# Reading a nanobody interface with Staphylococcus aureus SsaALP

The target was the peptidase C51 domain of the probable autolysin SsaALP from Staphylococcus aureus: TPTATTGSNGNASSFNHQNLYTAGQCTWYVFDRRAQAGSPISTYWSDAKYWAGNAANDGYQVNNTPSVGSIMQSTPGPYGHVAYVERVNGDGSILISEMNYTYGPYNMNYRTIPASEVSSYAFIH

The starting binder was a nanobody (VHH) of 115 residues: QLQLVESGGGLVQAGGSMRLSCAASRNVADYDVGWHRQAPGKQRELVAKIFYTYPNYADSVKGRFTISRDNTKNTVYLQMNSLKVEDTAVYYCAAFDLTREQRYWGQGTQVTVSS

The predicted pose of the binder on its target:
Amino acid sequence: TPTATTGSNGNASSFNHQNLYTAGQCTWYVFDRRAQAGSPISTYWSDAKYWAGNAANDGYQVNNTPSVGSIMQSTPGPYGHVAYVERVNGDGSILISEMNYTYGPYNMNYRTIPASEVSSYAFIH
Amino acid sequence: QLQLVESGGGLVQAGGSMRLSCAASRNVADYDVGWHRQAPGKQRELVAKIFYTYPNYADSVKGRFTISRDNTKNTVYLQMNSLKVEDTAVYYCAAFDLTREQRYWGQGTQVTVSS
């Protein structure tokens, strides 16, 4: 494994590593979307259900409050799910982008998460 | 106000290729930009769209059409290969500003595929 050029403790810096998540999956999408936004994350967080814990171990802030660019982690099914927060609305609802949720691998979609549900999810910043 | 101008449409024989362009009047790099089409007597339908580097395609065009963007020119392209008569439609460029929840449309360009 190559030596990282920056630490894994959550600082906003460029990471020089490949996307090793399975292509077309929610994890793969969110990794790329974070990198594109300039907020790279680890490629080693495993299944989506483990991301909040693994992100916290790497020094990322994890809480139940969304921000633009944060990762929403939820627990549907055996692997969990992750999505990228595109917008936080004035009423407390959020717009997310995600992959492999509604239409299978490689298919991106948007969803609005009602304010009443937002606090039940973890957000990785 | 965002303006979208389509070009590249016209008449093409079945099996042929055509490339549509959508030029935006300002930066749309963080917009979801794409192509919809409307055949006579039918509802307008999504053909392809691209959000950053993430394309989505209607099932009917997968493998034949490719969407791409050049943000330095504020332009989105639709490469249409292996064209079929059923691809005949007016093709509209659309851009969606996720931040403002606002959609913009072009005036459309006719694509006619003859057998």
């Amino acid at each position: 494994t190559p030596t990282a050029t920056t630490g894994s403790n959550g600082n906003a810096s460029s990471f020089n590593h490949q996307n090793l998540y399975t292509a077309g999956q929610c994890t793969w999408y969110v990794f790329d979307r974070r990198a594109q936004a300039g907020s790279p994350i680890s490629t080693y967080w495993s299944d989506a259900k483990y991301w909040a814990g693994n992100a916290a171990n790497d020094g990322y802030q994890v809480n139940n409050t969304p921000s633009v660019g944060s990762i929403m982690q939820s627990t549907p099914g055996p692997y969990g799910h992750v999505a990228y927060v595109e917008r936080v609305n004035g009423d407390g609802s959020i717009l997310i982008s995600e992959m492999n949720y509604t239409y299978g691998p490689y298919n991106m979609n948007y969803r609005t998460i009602p304010a009443s549900e937002v606090s039940s999810y973890a957000f990785i910043h | 106000q965002l303006q979208l101008v389509e070009s590249g449409g016209g008449l093409v024989q079945a099996g042929g290729s055509m490339r549509l362009s959508c030029a935006a009047s300002r930066n749309v790099a963080d917009y979801d930009v794409g192509w919809h089409r409307q055949a006579p007597g039918k509802q307008r339908e999504l053909v392809a769209k691209i959000f950053y580097t993430y394309p989505n395609y209607a099932d009917s065009v997968k493998g034949r059409f490719t969407i791409s963007r050049d943000n330095t020119k504020n332009t989105v392209y639709l490469q249409m290969n292996s064209l079929k008569v059923e691809d005949t439609a007016v093709y509209y460029c659309a851009a969606f500003d996720l931040t403002r929840e606002q959609r913009y449309w072009g005036q459309g360009t006719q694509v006619t595929v003859s057998s």

The site on the target had two adjoining parts. A helical stretch presented Trp28, Tyr29, Asp32, Arg33 and Gln36, while a strand surface mixed the charged Glu86 and Arg87 with the more hydrophobic Leu95, Met99, Met108 and Tyr110. Of the nanobody's binding loops, CDR2 spanned both parts, CDR3 lay against the strands, and CDR1 reached target Tyr110.

Residues are numbered sequentially along each chain, without an antibody numbering scheme. All structures and binding effects here were computed, and only experiments could confirm them. Each mutant was made from the best design so far and compared with it.

## Mutant 1

Phe51→Tyr, in the binder's CDR2, was predicted to bind more weakly. Phe51 had sat between the two parts of the site, against target Arg33, Glu86, Met108 and Tyr110. Tyrosine adds only a hydroxyl, but the mutant could not be placed reliably on the target, so no contacts explained the loss.

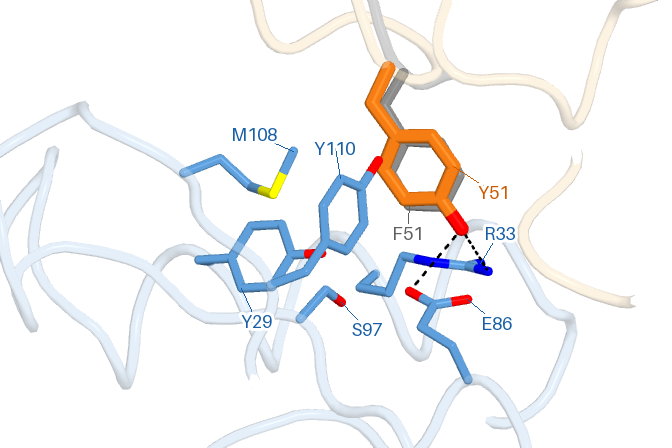
Phe51→Tyr is shown with the old side chain in gray, the new one in orange, and target residues including Arg33, Glu86, Met108 and Tyr110 in blue. Each close-up shows one of several predicted models, with close polar atoms joined by dashes; only those that persist from model to model count as bonds in the text.

## Mutant 2

Tyr52→Thr, also in CDR2, gave a predicted loss. The tyrosine had rested against Arg33 and Gln36 on the target helix. No dependable complex emerged for the mutant, though the much shorter threonine plausibly could not cover the same surface.

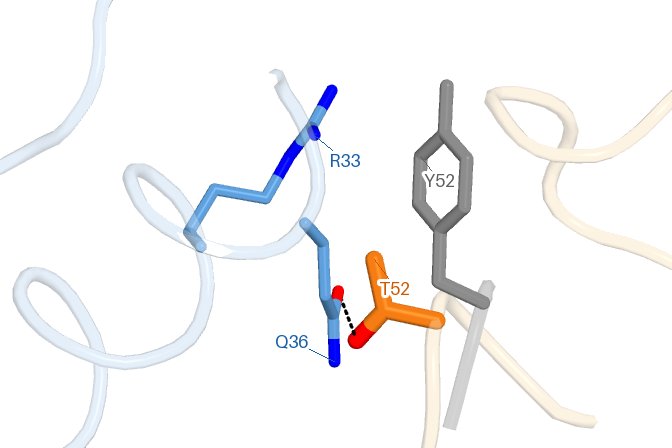
Tyr52→Thr is shown with target Arg33 and Gln36.

## Mutant 3

The CDR2 pair Phe51→Tyr and Thr53→Ile was predicted to bind worse. Binder Thr53 had formed a hydrogen bond with target Gln36, which an isoleucine side chain cannot do. The new arrangement was uncertain, however, and since Tyr51 alone had already fared worse, the isoleucine's share was unknown.

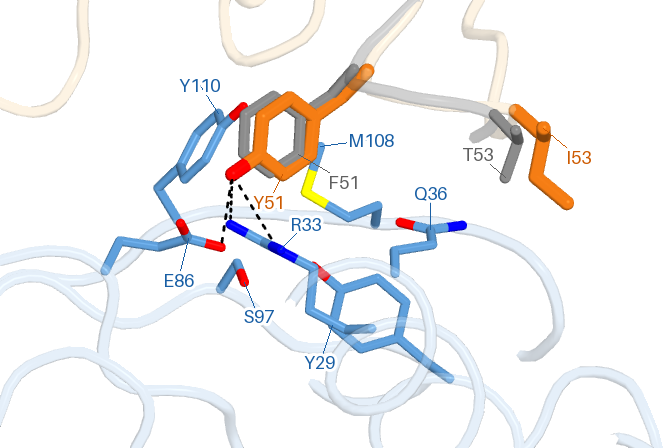
Phe51→Tyr and Thr53→Ile appear with target residues including Arg33, Gln36 and Glu86.

## Mutant 4

Phe51→Tyr with Thr99→Ser gave a predicted loss that was probable rather than clear. Unlike the well-surrounded Phe51, Thr99 in CDR3 had only grazed target Arg87. Neither new side chain could be located with confidence, leaving the serine's effect open.

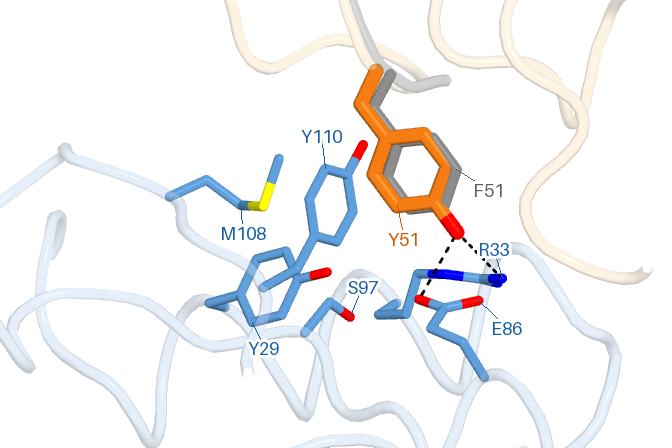
Phe51→Tyr appears with target residues including Arg33, Glu86 and Tyr110.

## Mutant 5

With Phe51→Arg and Arg103→Tyr, the nanobody was predicted to bind more weakly. Binder Arg103, in CDR3, had made no consistent contact. At position 51, a positive charge replaced a ring beside target Arg33, so repulsion was a possible cause, although the mutant's binding geometry remained unresolved.

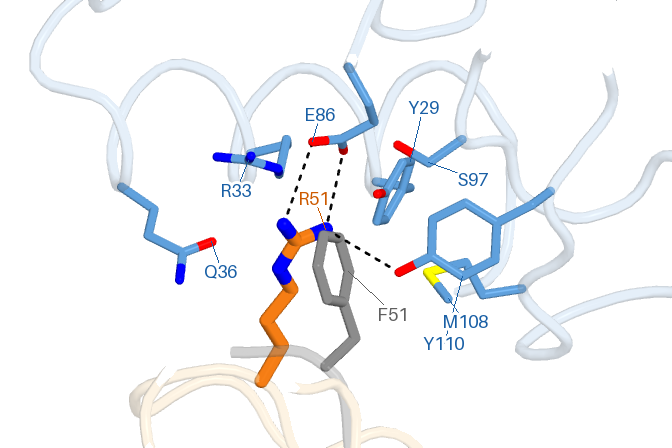
Phe51→Arg is shown with target residues including Arg33, Glu86 and Met108.

## Mutant 6

The binder substitutions Asp32→Glu and Tyr54→Asp brought a predicted loss. In CDR1, Asp32 had touched and hydrogen-bonded to target Tyr110. In CDR2, Tyr54 had leaned on target Tyr29 and bonded to the backbone of target Arg33. Lengthening one side chain and removing the other's ring may have disturbed both attachments, but no trustworthy placement was available to check.

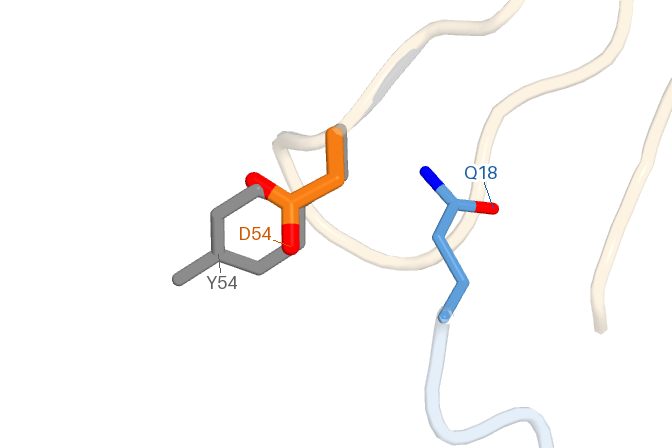
Tyr54→Asp is shown with target Gln18, with the old binder laid onto the new pose.

## Mutant 7

Leu98→Pro, in CDR3, was predicted to bind worse. The leucine had nestled against target Glu86, Leu95 and Tyr110, while its backbone hydrogen-bonded to target Arg87. Proline reaches less far and restricts the backbone. Its contacts could not be established, but the starting design may have relied on the leucine's reach.

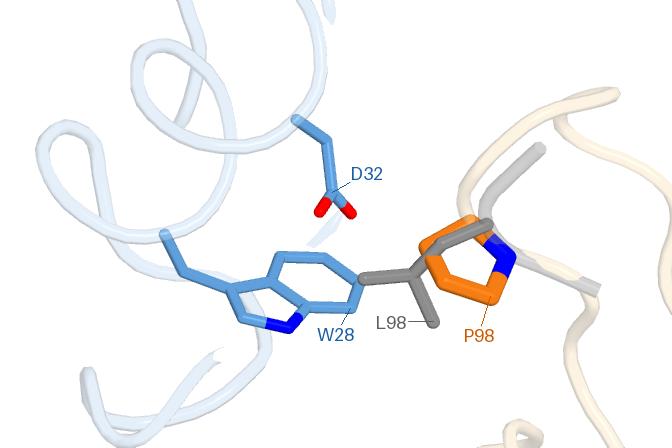
Leu98→Pro is shown with target Trp28 and Asp32, with the old binder superimposed on the new pose.

## Mutant 8

Combining Tyr52→His with Leu98→Met led to a predicted loss. Histidine offered a smaller ring where the binder had met target Arg33 and Gln36, and methionine a more flexible chain where it had met the strands. Without a credible model of the complex, either could have been responsible.

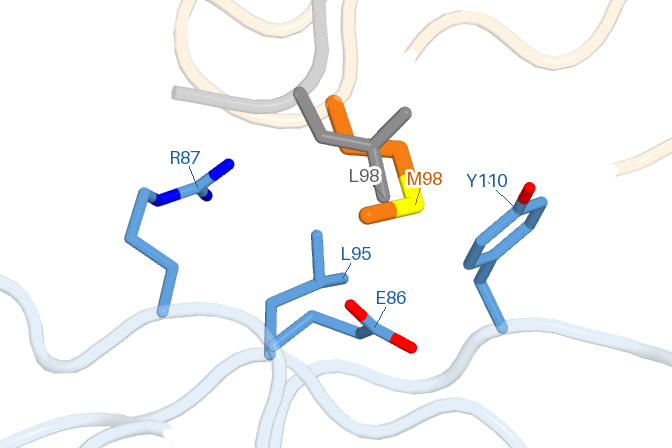
Leu98→Met appears with target Glu86, Arg87, Leu95 and Tyr110.

## Mutant 9

Phe51→Tyr with Tyr52→Trp was predicted to bind more weakly. Both original rings had touched target Arg33, and where their replacements sat was unclear. A larger ring at binder position 52 evidently did not make up for the loss seen with Tyr51 alone.

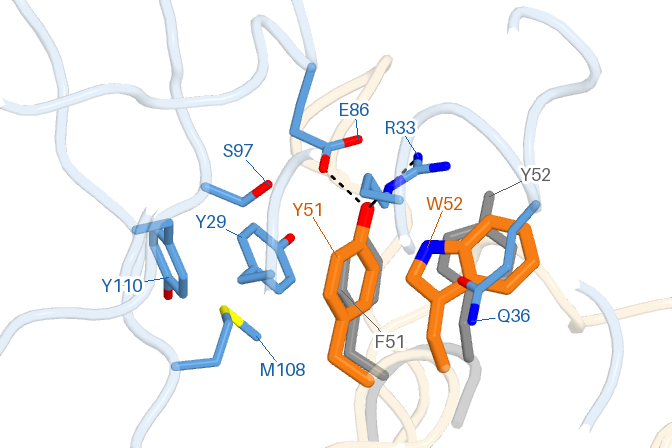
Phe51→Tyr and Tyr52→Trp are shown with target residues including Arg33, Gln36 and Glu86.

## Mutant 10

Lys49→Phe and Leu98→Met together were predicted to bind worse. Lys49 in CDR2 had only brushed target Met108 and Tyr110. A phenyl ring might suit such neighbours, but the mutant found no well-defined position on the target. Met98 again had a partner substitution, so its own cost could not be separated.

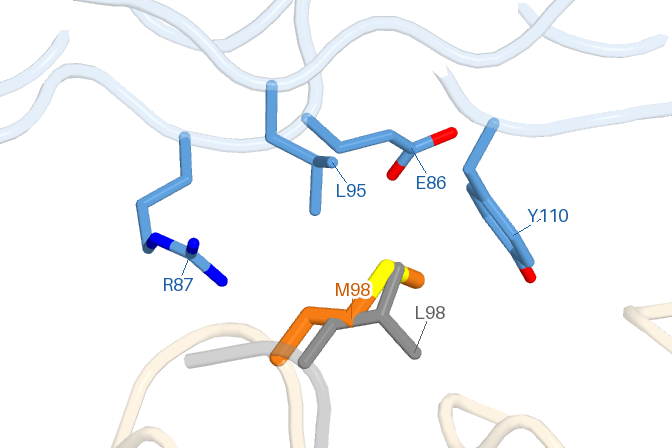
Leu98→Met is shown with target Glu86, Arg87, Leu95 and Tyr110.

## Mutant 11

Tyr52→Glu and Pro55→Glu, both in CDR2, produced a predicted loss. Binder Pro55 had no lasting contact, whereas Tyr52 had covered target Arg33 and Gln36. Glutamate can pair with arginine, but the model was too uncertain to show this. The result was consistent with a preference for tyrosine at position 52.

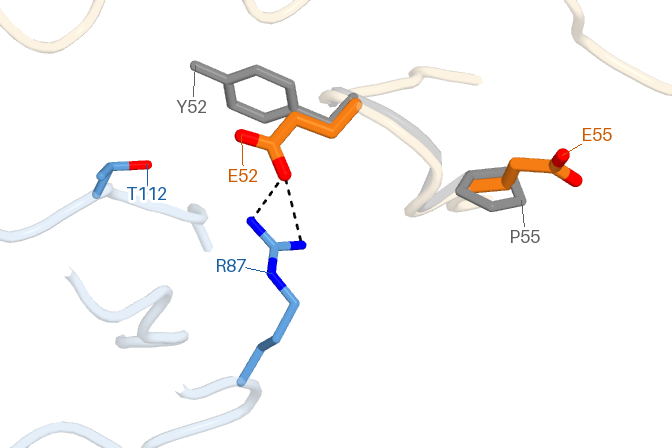
Tyr52→Glu and Pro55→Glu appear with target Arg87 and Thr112, with the old binder laid onto the new pose.

## Mutant 12

Tyr54→Asn with Leu98→Lys was predicted to bind more weakly. The pair removed the ring beside target Tyr29 and put a charge where leucine had met target Leu95 and Tyr110. Lost hydrophobic contact was a reasonable guess, though the new contacts were undetermined. The starting nanobody remained the best design so far.

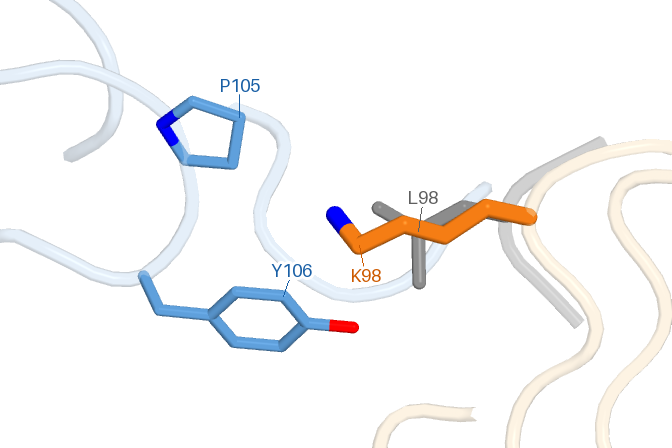
Leu98→Lys appears with target Pro105 and Tyr106, with the old binder superimposed on the new pose.

## Mutant 13

Phe51→Tyr with Tyr54→Trp was predicted to bind far more tightly, and both substitutions were carried forward. Binder Trp54 gave up the tyrosine's hydrogen bond to the target backbone but spread across target Tyr29, Asp32, Arg33, Met99 and Met108. Binder Tyr51 stayed against target Glu86, Met108 and Tyr110 and added hydrogen bonds to Arg33 and Glu86. The bond from binder Thr53 to target Gln36 disappeared.

This design differed from mutant 1 only at position 54, so the tryptophan was decisive when Tyr51 was present. Its broad indole ring may have seated CDR2 so that the Tyr51 hydroxyl could find partners. Whether Trp54 needed Tyr51 was not tested.

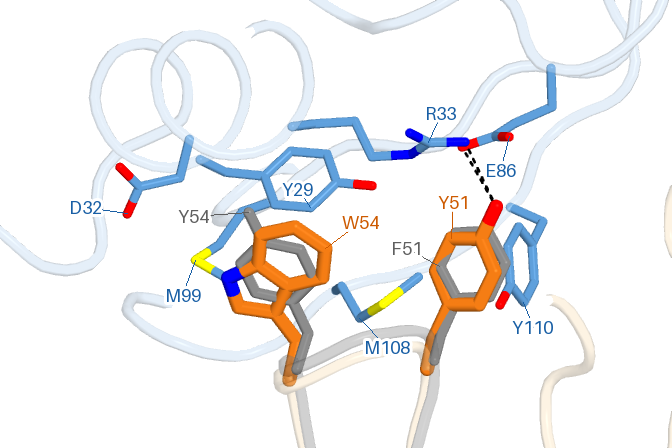
Phe51→Tyr and Tyr54→Trp are shown with target Tyr29, Asp32, Arg33, Glu86, Met99, Met108 and Tyr110.

## Mutant 14

Asn56→Ser with Leu98→Pro gave a slight predicted gain and became the best design so far. In CDR2, Ser56 kept the hydrogen bond to the backbone of target Met108 but lost the asparagine's packing there. Binder Pro98 kept the backbone bond to target Arg87 and the contact with Tyr110, while letting go of Glu86 and Leu95. Binder Phe96 now met target Leu95 and Tyr110, and binder Tyr51 drew away from the latter.

The same proline had been a predicted loss in mutant 7. Here Phe96 may have covered for the missing leucine while the altered CDR2 held the nanobody in place, although neither substitution could be credited alone.

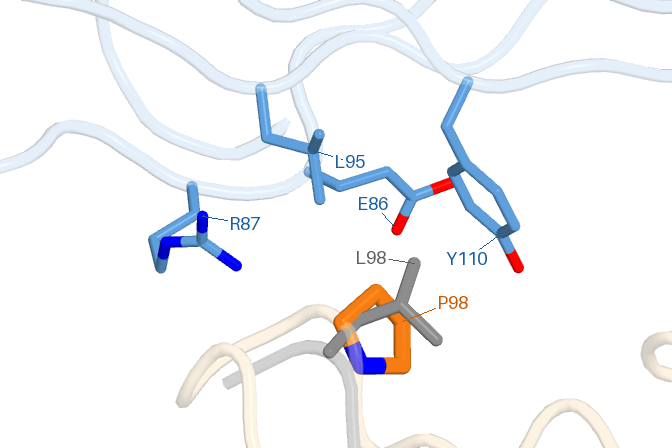
Leu98→Pro is shown with target Glu86, Arg87, Leu95 and Tyr110.

## Mutant 15

Tyr52→Leu with Trp54→Phe was predicted to bind far worse. Leu52 still touched target Arg33 and Gln36, and Phe54 reached target Trp28, Tyr29, Asp32, Gln36 and Met99, though no longer Arg33. Binder Thr53 regained its bond to target Gln36, but binder Ser56 lost its bond to target Met108, and binder Phe96 left target Leu95. So much contact survived that the size of the loss was hard to explain; the smaller side chains may have fitted less snugly.

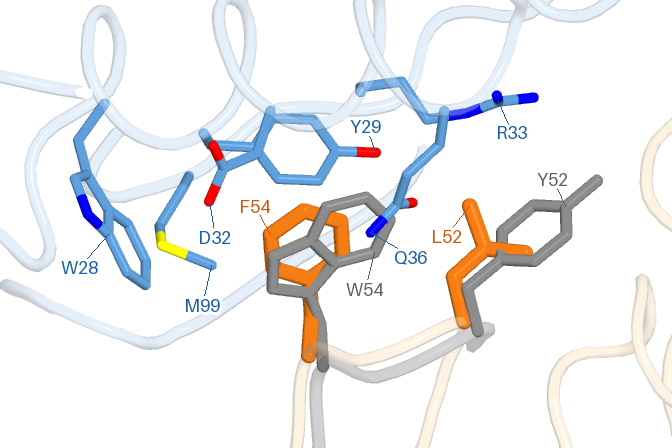
Tyr52→Leu and Trp54→Phe appear with target Trp28, Tyr29, Asp32, Arg33, Gln36 and Met99.

## Mutant 16

Trp54→Phe with Thr99→Ser resulted in a predicted loss. Phe54 stayed against target Tyr29, Asp32 and Arg33 but fell short of target Met99. Binder Ser99, like the threonine, only skimmed target Glu86 and Arg87. Binder Thr53 again bonded to target Gln36, while binder Ser56 and Pro98 lost their bonds to target Met108 and Arg87. The changes shared with mutant 15 suggested that the smaller ring shifted how CDR2 sat.

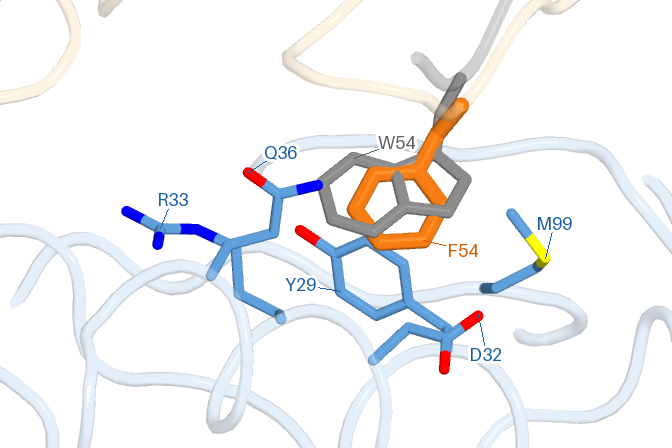
Trp54→Phe is shown with target Tyr29, Asp32, Arg33, Gln36 and Met99.

## Mutant 17

Thr99→Gln and Glu101→His, both in CDR3, left predicted binding about the same and were not kept. Gln99 gained a hydrogen bond to target Glu86. His101 remained against target Arg87, with a hydrogen bond replacing the glutamate's salt bridge. Binder Tyr51 recovered contact with target Tyr110, while binder Ser56 lost its bond to target Met108. These exchanges appeared to cancel.

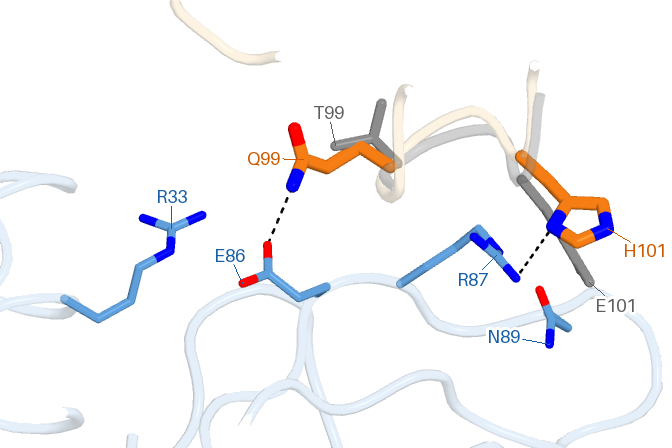
Thr99→Gln and Glu101→His appear with target Arg33, Glu86, Arg87 and Asn89.

## Mutant 18

Thr99→Ser alone was predicted to bind better and was kept. Where the threonine had hardly met the target, the serine's backbone hydrogen-bonded to target Arg87, replacing the bond from binder Pro98. Binder Glu101 gave up its packing and salt bridge with that arginine and settled against target Leu95. Removing threonine's methyl branch may have let the loop adjust.

Mutant 16 differed from this design only in having Phe54, which traced its predicted loss to the replacement of the tryptophan.

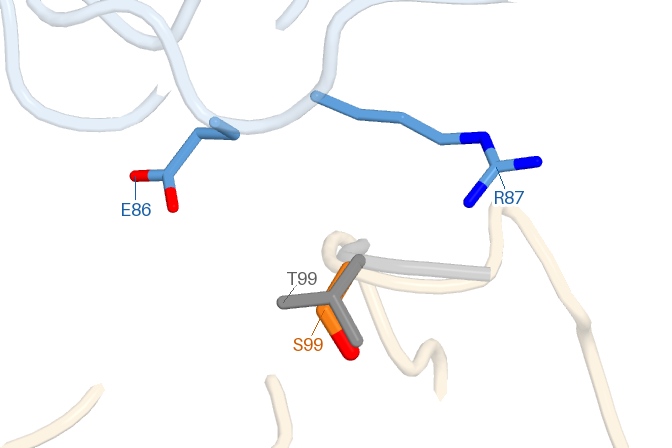
Thr99→Ser is shown with target Glu86 and Arg87.

## The final design and what the target wants

Mutant 18 was the best design overall, carrying Phe51→Tyr, Tyr54→Trp, Asn56→Ser, Leu98→Pro and Thr99→Ser. It was predicted to bind far more tightly than the start, with moderate confidence in the modelled interface.

Its sequence was: QLQLVESGGGLVQAGGSMRLSCAASRNVADYDVGWHRQAPGKQRELVAKIYYTWPSYADSVKGRFTISRDNTKNTVYLQMNSLKVEDTAVYYCAAFDPSREQRYWGQGTQVTVSS

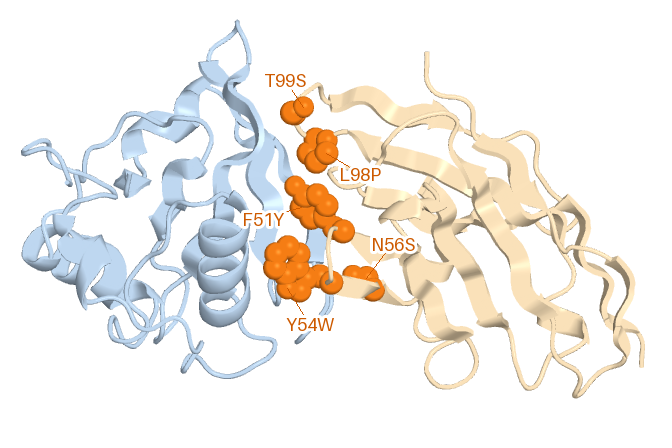
The whole final complex is shown with the target in pale blue, the binder in pale orange, and the side chains that differ from the start as orange spheres.

Above all, the predictions favored an aromatic CDR2. Tryptophan at binder position 54 covered the target helix and target Met99. Alongside it, tyrosine at 51 supplied both a ring and hydrogen bonds to target Arg33 and Glu86, and tyrosine at 52 lay against target Arg33 and Gln36. Short polar side chains added further bonds, from binder Asp32 to target Tyr110 and from binder Ser56 to the backbone of target Met108.

On the strands, the predictions favored hydrophobic cover of target Leu95 and Tyr110, shared between binder Phe96 and Pro98, and a small serine at binder position 99 whose backbone bonded to target Arg87. A salt bridge to that arginine appeared dispensable.

The predictions argued against shrinking binder Trp54 or replacing Tyr52 and, less firmly because they came in pairs, against new charges at positions 51, 52, 54 and 98. They also argued against using Tyr51 or Pro98 in isolation: each was a predicted loss in the starting nanobody and was retained only in designs that also carried Trp54.